Q: The target is a phosphatase from Pseudomonadota: MGRIFVFLVTCMMLVQESSALEYSDMKDLLNFHQITATIATSGQPSAHQFLGVVKEGYSAVINLATFTSPSAVIEEDKIVSELGMLYIHIPVDWEAPTVEDLKVFFRVMEALDGQKVLVHCAMNYRVSAFMYKYLTLIKGHEHDASTSPILRSWQPSMSDSWKSILALKTDDF

The starting minibinder is: DDDDDDDEIKMKINIIPHFMKIDGKLMARVRIEIRIFVKDGDDIREYTVPFDFMPILDDETLKKLEDLIKDLAELLKQQ

Modelled complex:
Amino acid sequence: MGRIFVFLVTCMMLVQESSALEYSDMKDLLNFHQITATIATSGQPSAHQFLGVVKEGYSAVINLATFTSPSAVIEEDKIVSELGMLYIHIPVDWEAPTVEDLKVFFRVMEALDGQKVLVHCAMNYRVSAFMYKYLTLIKGHEHDASTSPILRSWQPSMSDSWKSILALKTDDF
Amino acid sequence: DDDDDDDEIKMKINIIPHFMKIDGKLMARVRIEIRIFVKDGDDIREYTVPFDFMPILDDETLKKLEDLIKDLAELLKQQ
């Protein structure tokens, strides 16, 4: 009995080490951008890539993409939660983002302050705008330091609805 | 550590909020899954008890949901 238990534990440890050698680097996430030591952003991870996210010590995933996104991962909420991470879905309509979407996002980010959080959407565009507003309006960071490369390249071509999101001020909340 | 008695019951609680807008009102579908794991000899049996709530997120309810998310995140980090 003890020998069988030790063998099973040893096999589990070997499988865990093999899995560590096979996990994806966080930098391989679509359009990856690290904001702080605890906040990472990306486009849509594949189902398999969530294993790498949990192995890097992340404890929560926030998805801003809609249910109808072509790149949506089927049962992403189940995949993420079964890996032991908290999953929060705030679907932001690409054509019609709202101040209410942003209010929810701010509340969730404040609730998760100090946790390692991955925030993603389809391509990291919605996330880049929402993170900019969070960093500037809630965390009081400088505007240039809060503007990711994706946001900077997108601003010249972004729609009026997204320009309106970026123009929101503290009094609008 | 030579004790082969592996019988135990473990519980995991998953809370999964999905935010949505219906007729201009902010709502959440909150799924709570209580997953019960019972070790039966060499086998592990899983039972899942789901609950679904769909509150309208006024300011008070949103604050309660925020507090719940914060408490869950702290509990997960301590495990």

A: All structures and binding effects discussed here are computed predictions, not measurements.

Q: The first step changes the binder's loop residue Asp6 to Met, second-strand Leu26 to Tyr, and helix residues Glu66 to Gln and Ala73 to Asp. Their original contacts are unknown, as the starting design has no reliable placement. Would you expect this to destabilise the complex?

A: Yes, it is likely destabilised. The variant can't be placed either, so contacts offer no explanation. The starting design stays.

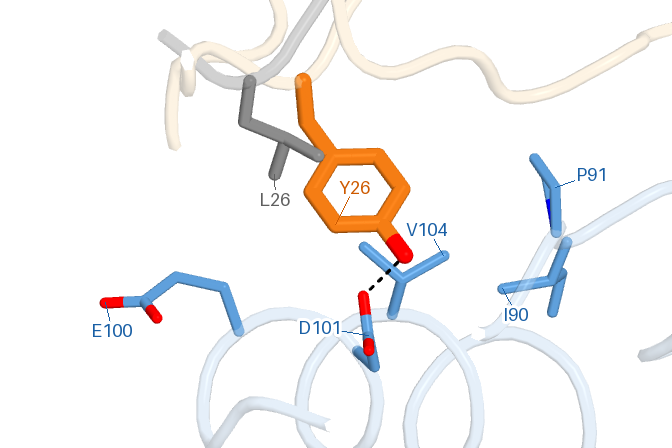
Leu26 to Tyr is shown near the target's Ile90, Glu100 and Val104, with the old side chain gray, the new one orange and target residues blue. Only one of the repeated predictions is pictured each time, with dashes for its possible hydrogen bonds; the text follows the consensus of the predictions, so the two can differ.

Q: Rank Asn14 to Tyr plus Phe19 to Leu, in the binder's first strand, against the start. Which binds more strongly?

A: Neither; they look equivalent in the predictions. The binding position remains uncertain, and neither mutation is kept.

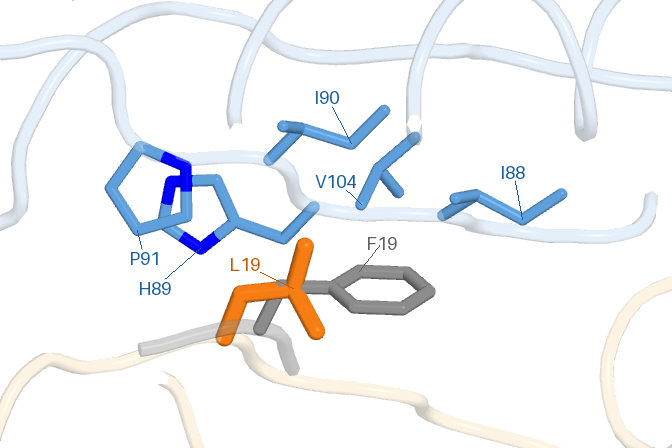
Phe19 to Leu is shown near the target's Ile88, Ile90 and Val104.

Q: Leu62 to Ile, Glu66 to Tyr, Ala73 to Arg and Glu74 to Asp, all in the binder's helix: good idea or bad?

A: Bad idea; predicted binding drops. There is still no dependable interface to interpret, and the start stands.

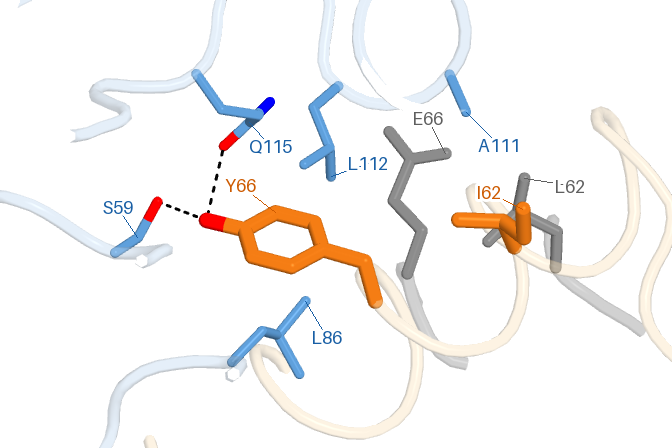
Glu66 to Tyr and Leu62 to Ile are overlaid near the target's Leu86, Ala111 and Leu112.

Q: Would we improve the binder with Arg31 to Lys in its second strand, Ile44 to Val and Phe51 to Tyr in its third, and Leu62 to Phe in its helix?

A: Yes, a large predicted improvement, making this the best design so far. The binder now has a defined position. Its Phe62 rests against the target's Val104 and Arg107, and its Lys31 forms a salt bridge with the target's Asp77. The third-strand mutations make no consistent contact. The aromatic ring may cover the target's helix better than leucine, but no mutation can be credited alone.

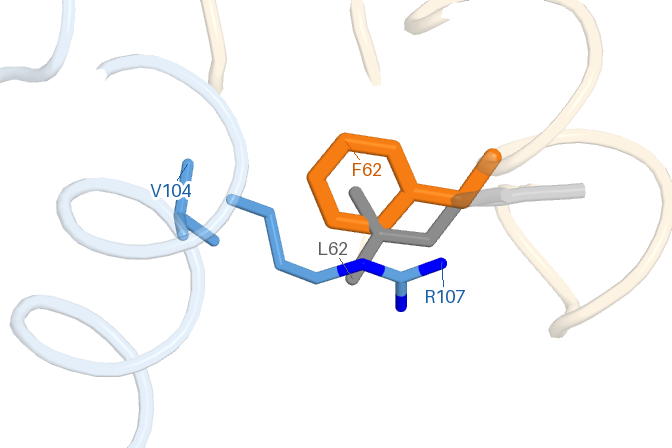
Leu62 to Phe is shown with the target's Val104 and Arg107.

Q: In the binder's first strand, Ile16 touches the target's Ser81 and Tyr87. Phe19 beside it on that strand meets the target's Ile88, Ile90, Val104 and Val108, and pairs backbones with its His89. Is the effect of Ile16 to Tyr plus Phe19 to Trp positive, negative or null?

A: Strongly negative for predicted affinity, so both are dropped. The binder loses its defined position, perhaps because the larger rings crowd a close-fitting surface.

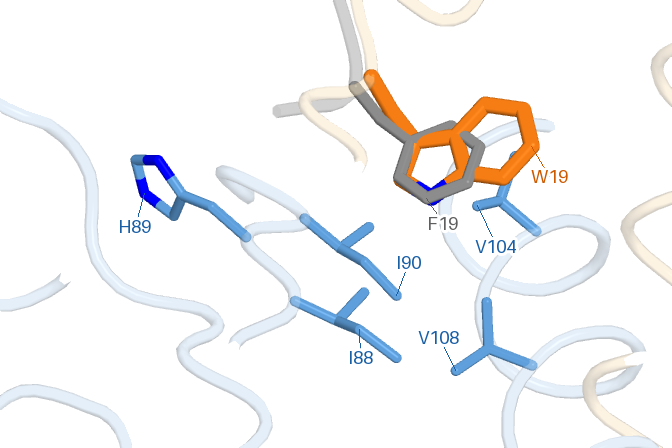
Phe19 to Trp is superimposed on the earlier complex, beside the target's Ile88, Ile90, Val104 and Val108.

Q: Would you expect Phe19 to His, at that same patch, and Leu72 to Glu to destabilise the complex? The binder's helical Leu72 touches the target's Leu86.

A: Yes, it is likely destabilised severely, and neither is kept. No reliable placement remains. Both put polar groups against hydrocarbon side chains, probably a poor exchange for contact with water.

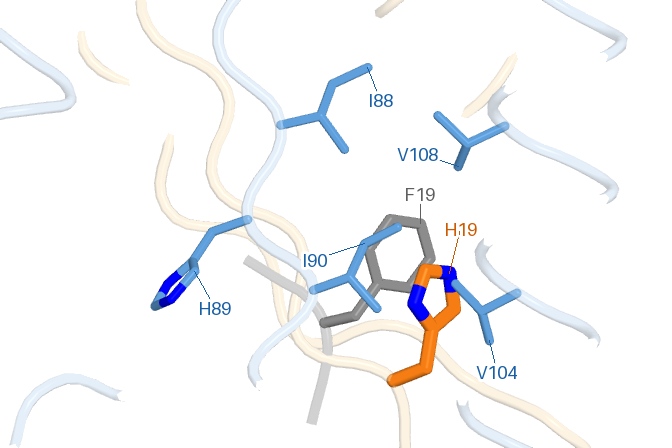
Phe19 to His is superimposed on the earlier complex, beside the target's Ile88, Ile90 and Val108.

Q: The binder's second-strand Arg35 lies against the target's Glu82. Rank Arg35 to Lys, plus Leu72 to Ile by the target's Leu86, against the best design so far.

A: The variant is predicted to bind far more strongly, and both mutations carry forward. Neither new side chain touches the target consistently, although the binder's Ala73 now reaches the target's Leu86. These contacts don't explain so large a gain.

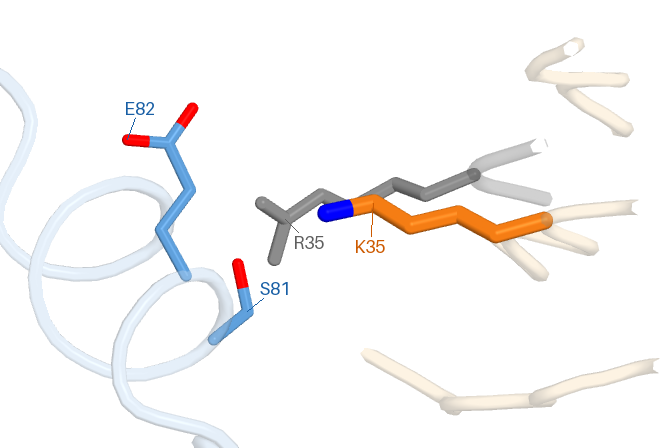
Arg35 to Lys is shown near the target's Ser81 and Glu82.

Q: The binder's first-strand Pro17 touches the target's Ile88 and hydrogen-bonds to its His89, backbone to backbone. Pro17 to Val: good idea or bad?

A: Good idea; predicted affinity rises, and this becomes the best design so far. Valine keeps those contacts, and both it and the binder's Ile15 gain backbone hydrogen bonds to the target's Tyr87. Proline has no backbone NH to donate, so replacing it plausibly extends the pairing between strands. Other contacts rearrange: the binder's Ile16 reaches the target's Asp77, while its Lys31 loses the salt bridge there and its Ala73 leaves the target's Leu86.

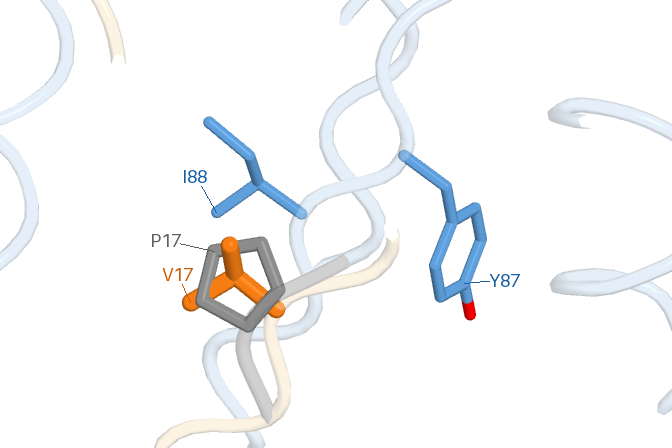
Pro17 to Val is shown with the target's Tyr87 and Ile88.

Q: Would Phe19 to Trp, Phe62 to Tyr, Glu66 to Ala and Glu74 to Asn improve on that? Both phenylalanines touch the patch around the target's Val104. The binder's Glu66 contacts the target's Ala111 and salt-bridges its Arg107, while binder Glu74 grazes target Gln115.

A: No, a large predicted setback, so the set is discarded. The new rings keep their partners, and the asparagine hydrogen-bonds to the target's Gln115. However, alanine gives up the salt bridge, and the binder's Lys21 and Leu26 lose the target's Glu100 and Val104, respectively. Bulkier rings may displace their neighbours, though no cause is isolated.

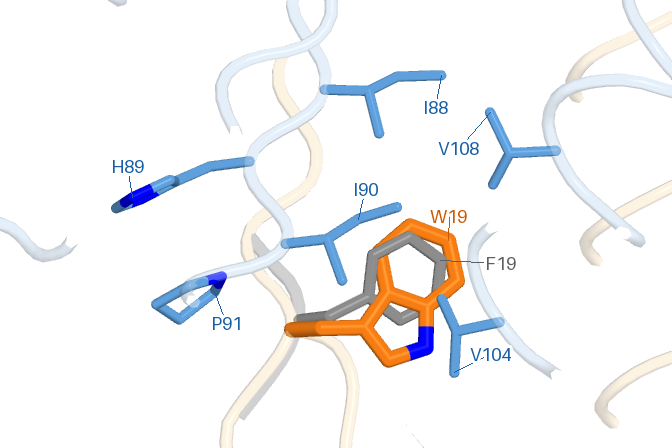
Phe19 to Trp is shown among the target's Ile88, Ile90, Val104 and Val108.

Q: Is Glu66 to Met alone, beside the target's Arg107 and Ala111, positive, negative or null?

A: Null for predicted affinity, and it isn't adopted. Methionine lies against the target's Arg107, Val108 and Ala111, while the salt bridges from binder positions 59 and 66 disappear. Added nonpolar contact may offset the lost charge pairing.

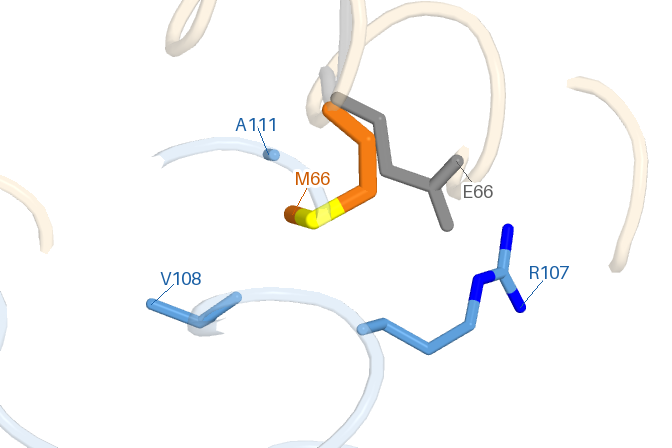
Glu66 to Met is overlaid beside the target's Arg107, Val108 and Ala111.

Q: Would you expect Val17 to Leu, His18 to Gln, Glu66 to Lys and Leu76 to His to destabilise the complex? Beyond the contacts already described, the binder's first-strand His18 hydrogen-bonds to the target's Asp77 and His89, and its helical Leu76 covers the target's Gly84, Met85 and Leu86.

A: Yes, it is likely destabilised, and none is kept. Strand pairing survives, and the lysine finds the target's Glu110. The glutamine holds the target's His89 but loses its Asp77. That loss, or a more polar residue by the target's Leu86, could contribute.

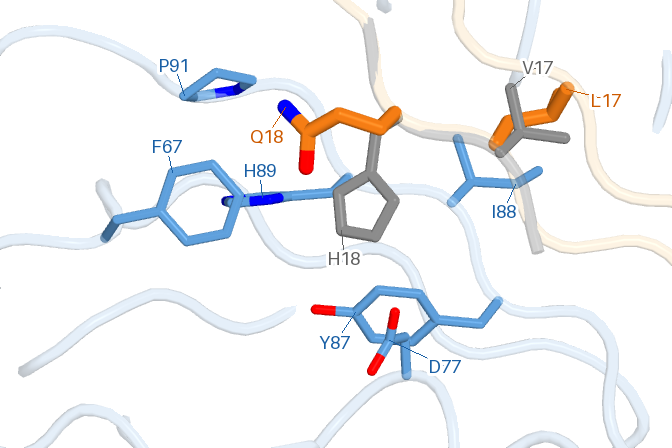
His18 to Gln and Val17 to Leu are shown with the target's Phe67, Asp77, Ile88 and His89.

Q: Rank Val49 to Ile plus Pro50 to Glu against the best design so far. Both sit in the binder's third strand, without lasting target contact.

A: They look equivalent in predicted binding, so nothing changes. The replacements also stay off the interface, which probably explains it.

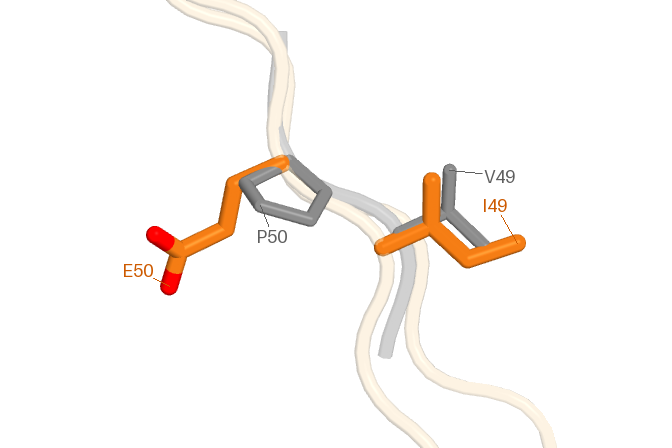
Val49 to Ile and Pro50 to Glu are shown, with no target residue close enough to draw.

Q: Val17 to Phe, Phe62 to Tyr, Lys70 to Leu and Glu74 to Arg: good idea or bad? The valine sits on the target's Ile88 and the phenylalanine on its Val104 and Arg107. The other two, in the binder's helix, only brush the target's Ala111 and Gln115.

A: Bad idea; predicted binding falls sharply, and the set is dropped. The binder's Phe17 keeps the strand pairing and reaches the target's Leu86, and its Tyr62 hydrogen-bonds to the backbone of the target's Val104. Yet the binder's Asp59, Glu66 and Leu76 all lose contacts. The added bulk may seat the helix less well.

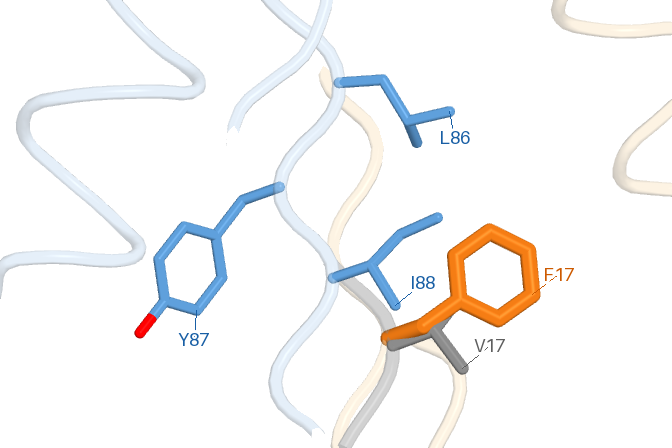
Val17 to Phe is overlaid beside the target's Leu86, Tyr87 and Ile88.

Q: Would Phe19 to Lys, Glu66 to Asp, Lys70 to Gln and Lys77 to Arg improve the binder? The first occupies the hydrophobic patch, the next two face the target's Ala111, and binder Lys77, also helical, skims the target's Gly114 and Gln115.

A: No, a large predicted setback, and none carries forward. The binder can no longer be placed reliably. Burying a charge where the phenylalanine sat is a plausible cause, though not an isolated one.

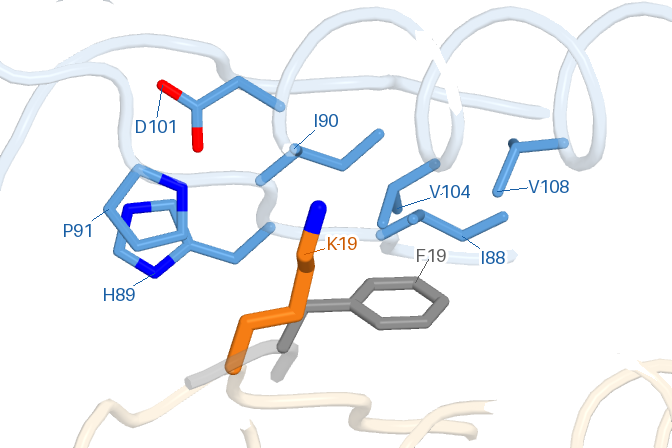
Phe19 to Lys is superimposed on the earlier complex, beside the target's Ile88, Ile90 and Val104.

Q: Is Phe62 to Glu, replacing the ring against the target's Val104 and Arg107, positive, negative or null?

A: Negative for predicted affinity, so phenylalanine stays. Glutamate salt-bridges the target's Arg107 but loses its Val104. The binder shifts, and its Asp59 and Glu66 give up contacts with that arginine. A new charge pair apparently cannot replace the ring's nonpolar packing.

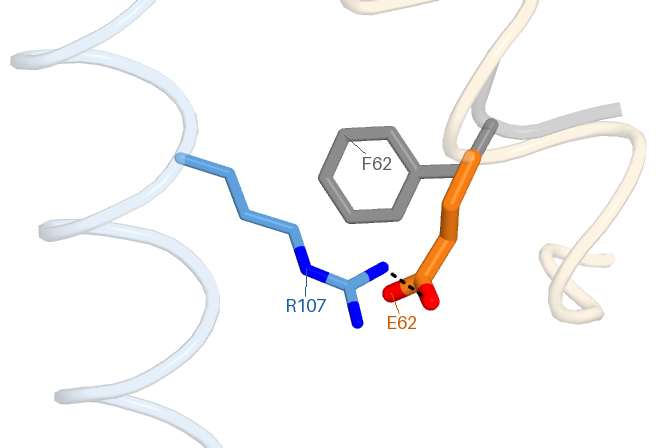
Phe62 to Glu is overlaid beside the target's Arg107.

Q: Would you expect Pro50 to Glu alone, away from the interface, to destabilise the complex?

A: No, stability likely stays the same, and it isn't adopted. The glutamate finds no regular partner on the target, consistent with a tolerant position.

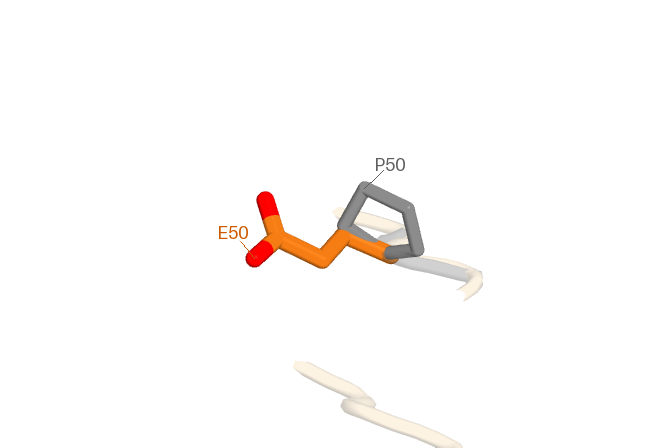
Pro50 to Glu is overlaid, with no target residue near enough to draw.

Q: Rank Phe19 to Glu, Leu26 to Val, Lys63 to Glu and Glu74 to Ala against the best design so far. The first two touch the target's Val104, and the helical pair graze its Arg107 and Gln115.

A: The best design so far is predicted to bind far more strongly, and it stays. The variant has no trustworthy placement. A charge in the hydrophobic patch is again a suspect, though the other mutations may contribute.

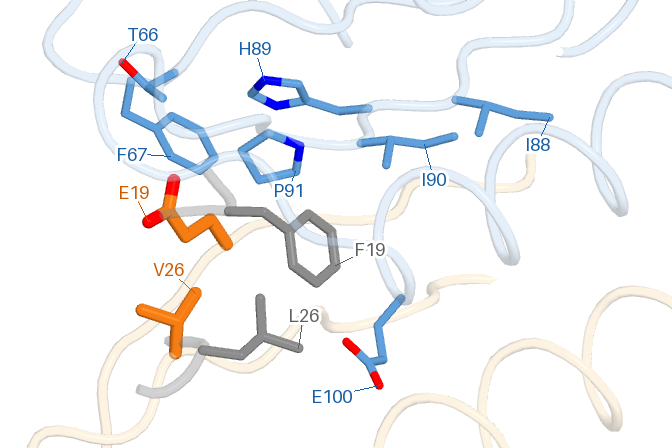
Phe19 to Glu and Leu26 to Val are shown near the target's Ile88, His89, Ile90 and Glu100.

Q: Which design is best overall?

A: The one carrying Pro17 to Val, Arg31 to Lys, Arg35 to Lys, Ile44 to Val, Phe51 to Tyr, Leu62 to Phe and Leu72 to Ile. Its interface is confidently modelled, and it is predicted to bind far better than the start.

Its sequence is: DDDDDDDEIKMKINIIVHFMKIDGKLMARVKIEIKIFVKDGDDVREYTVPYDFMPILDDETFKKLEDLIKDIAELLKQQ

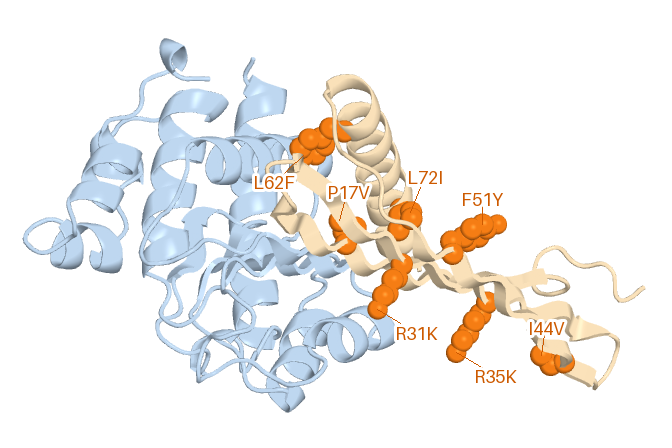
The whole complex shows the target in pale blue and the binder in pale orange, with side chains that differ from the start as orange spheres.

Q: What does this target want from a binder?

A: The predictions favor a strand that pairs with the backbone of the target's Tyr87 and His89 through binder positions 15, 17 and 19. Valine suits position 17 better than proline. Along that strand, His18 supplies hydrogen bonds, and Phe19 covers the target's Ile88, Ile90, Val104 and Val108.

They also favor a neighbouring helix with a nonpolar face: the binder's Phe62 on the target's Val104 and Arg107, its Ile69 on the target's Ile88, Ala111 and Leu112, and its Leu76 on the target's Gly84 to Leu86. Binder position 66 accepts glutamate or methionine, and positions 49 and 50 tolerate the changes tried.

They disfavor glutamate at binder position 62. Tyrosine there, larger residues at 17, and tryptophan, histidine or a charge at 19 also look risky, though each appears only alongside other mutations. A new salt bridge or hydrogen bond does not by itself ensure better predicted binding, so preserve the strand pairing and hydrophobic fit first.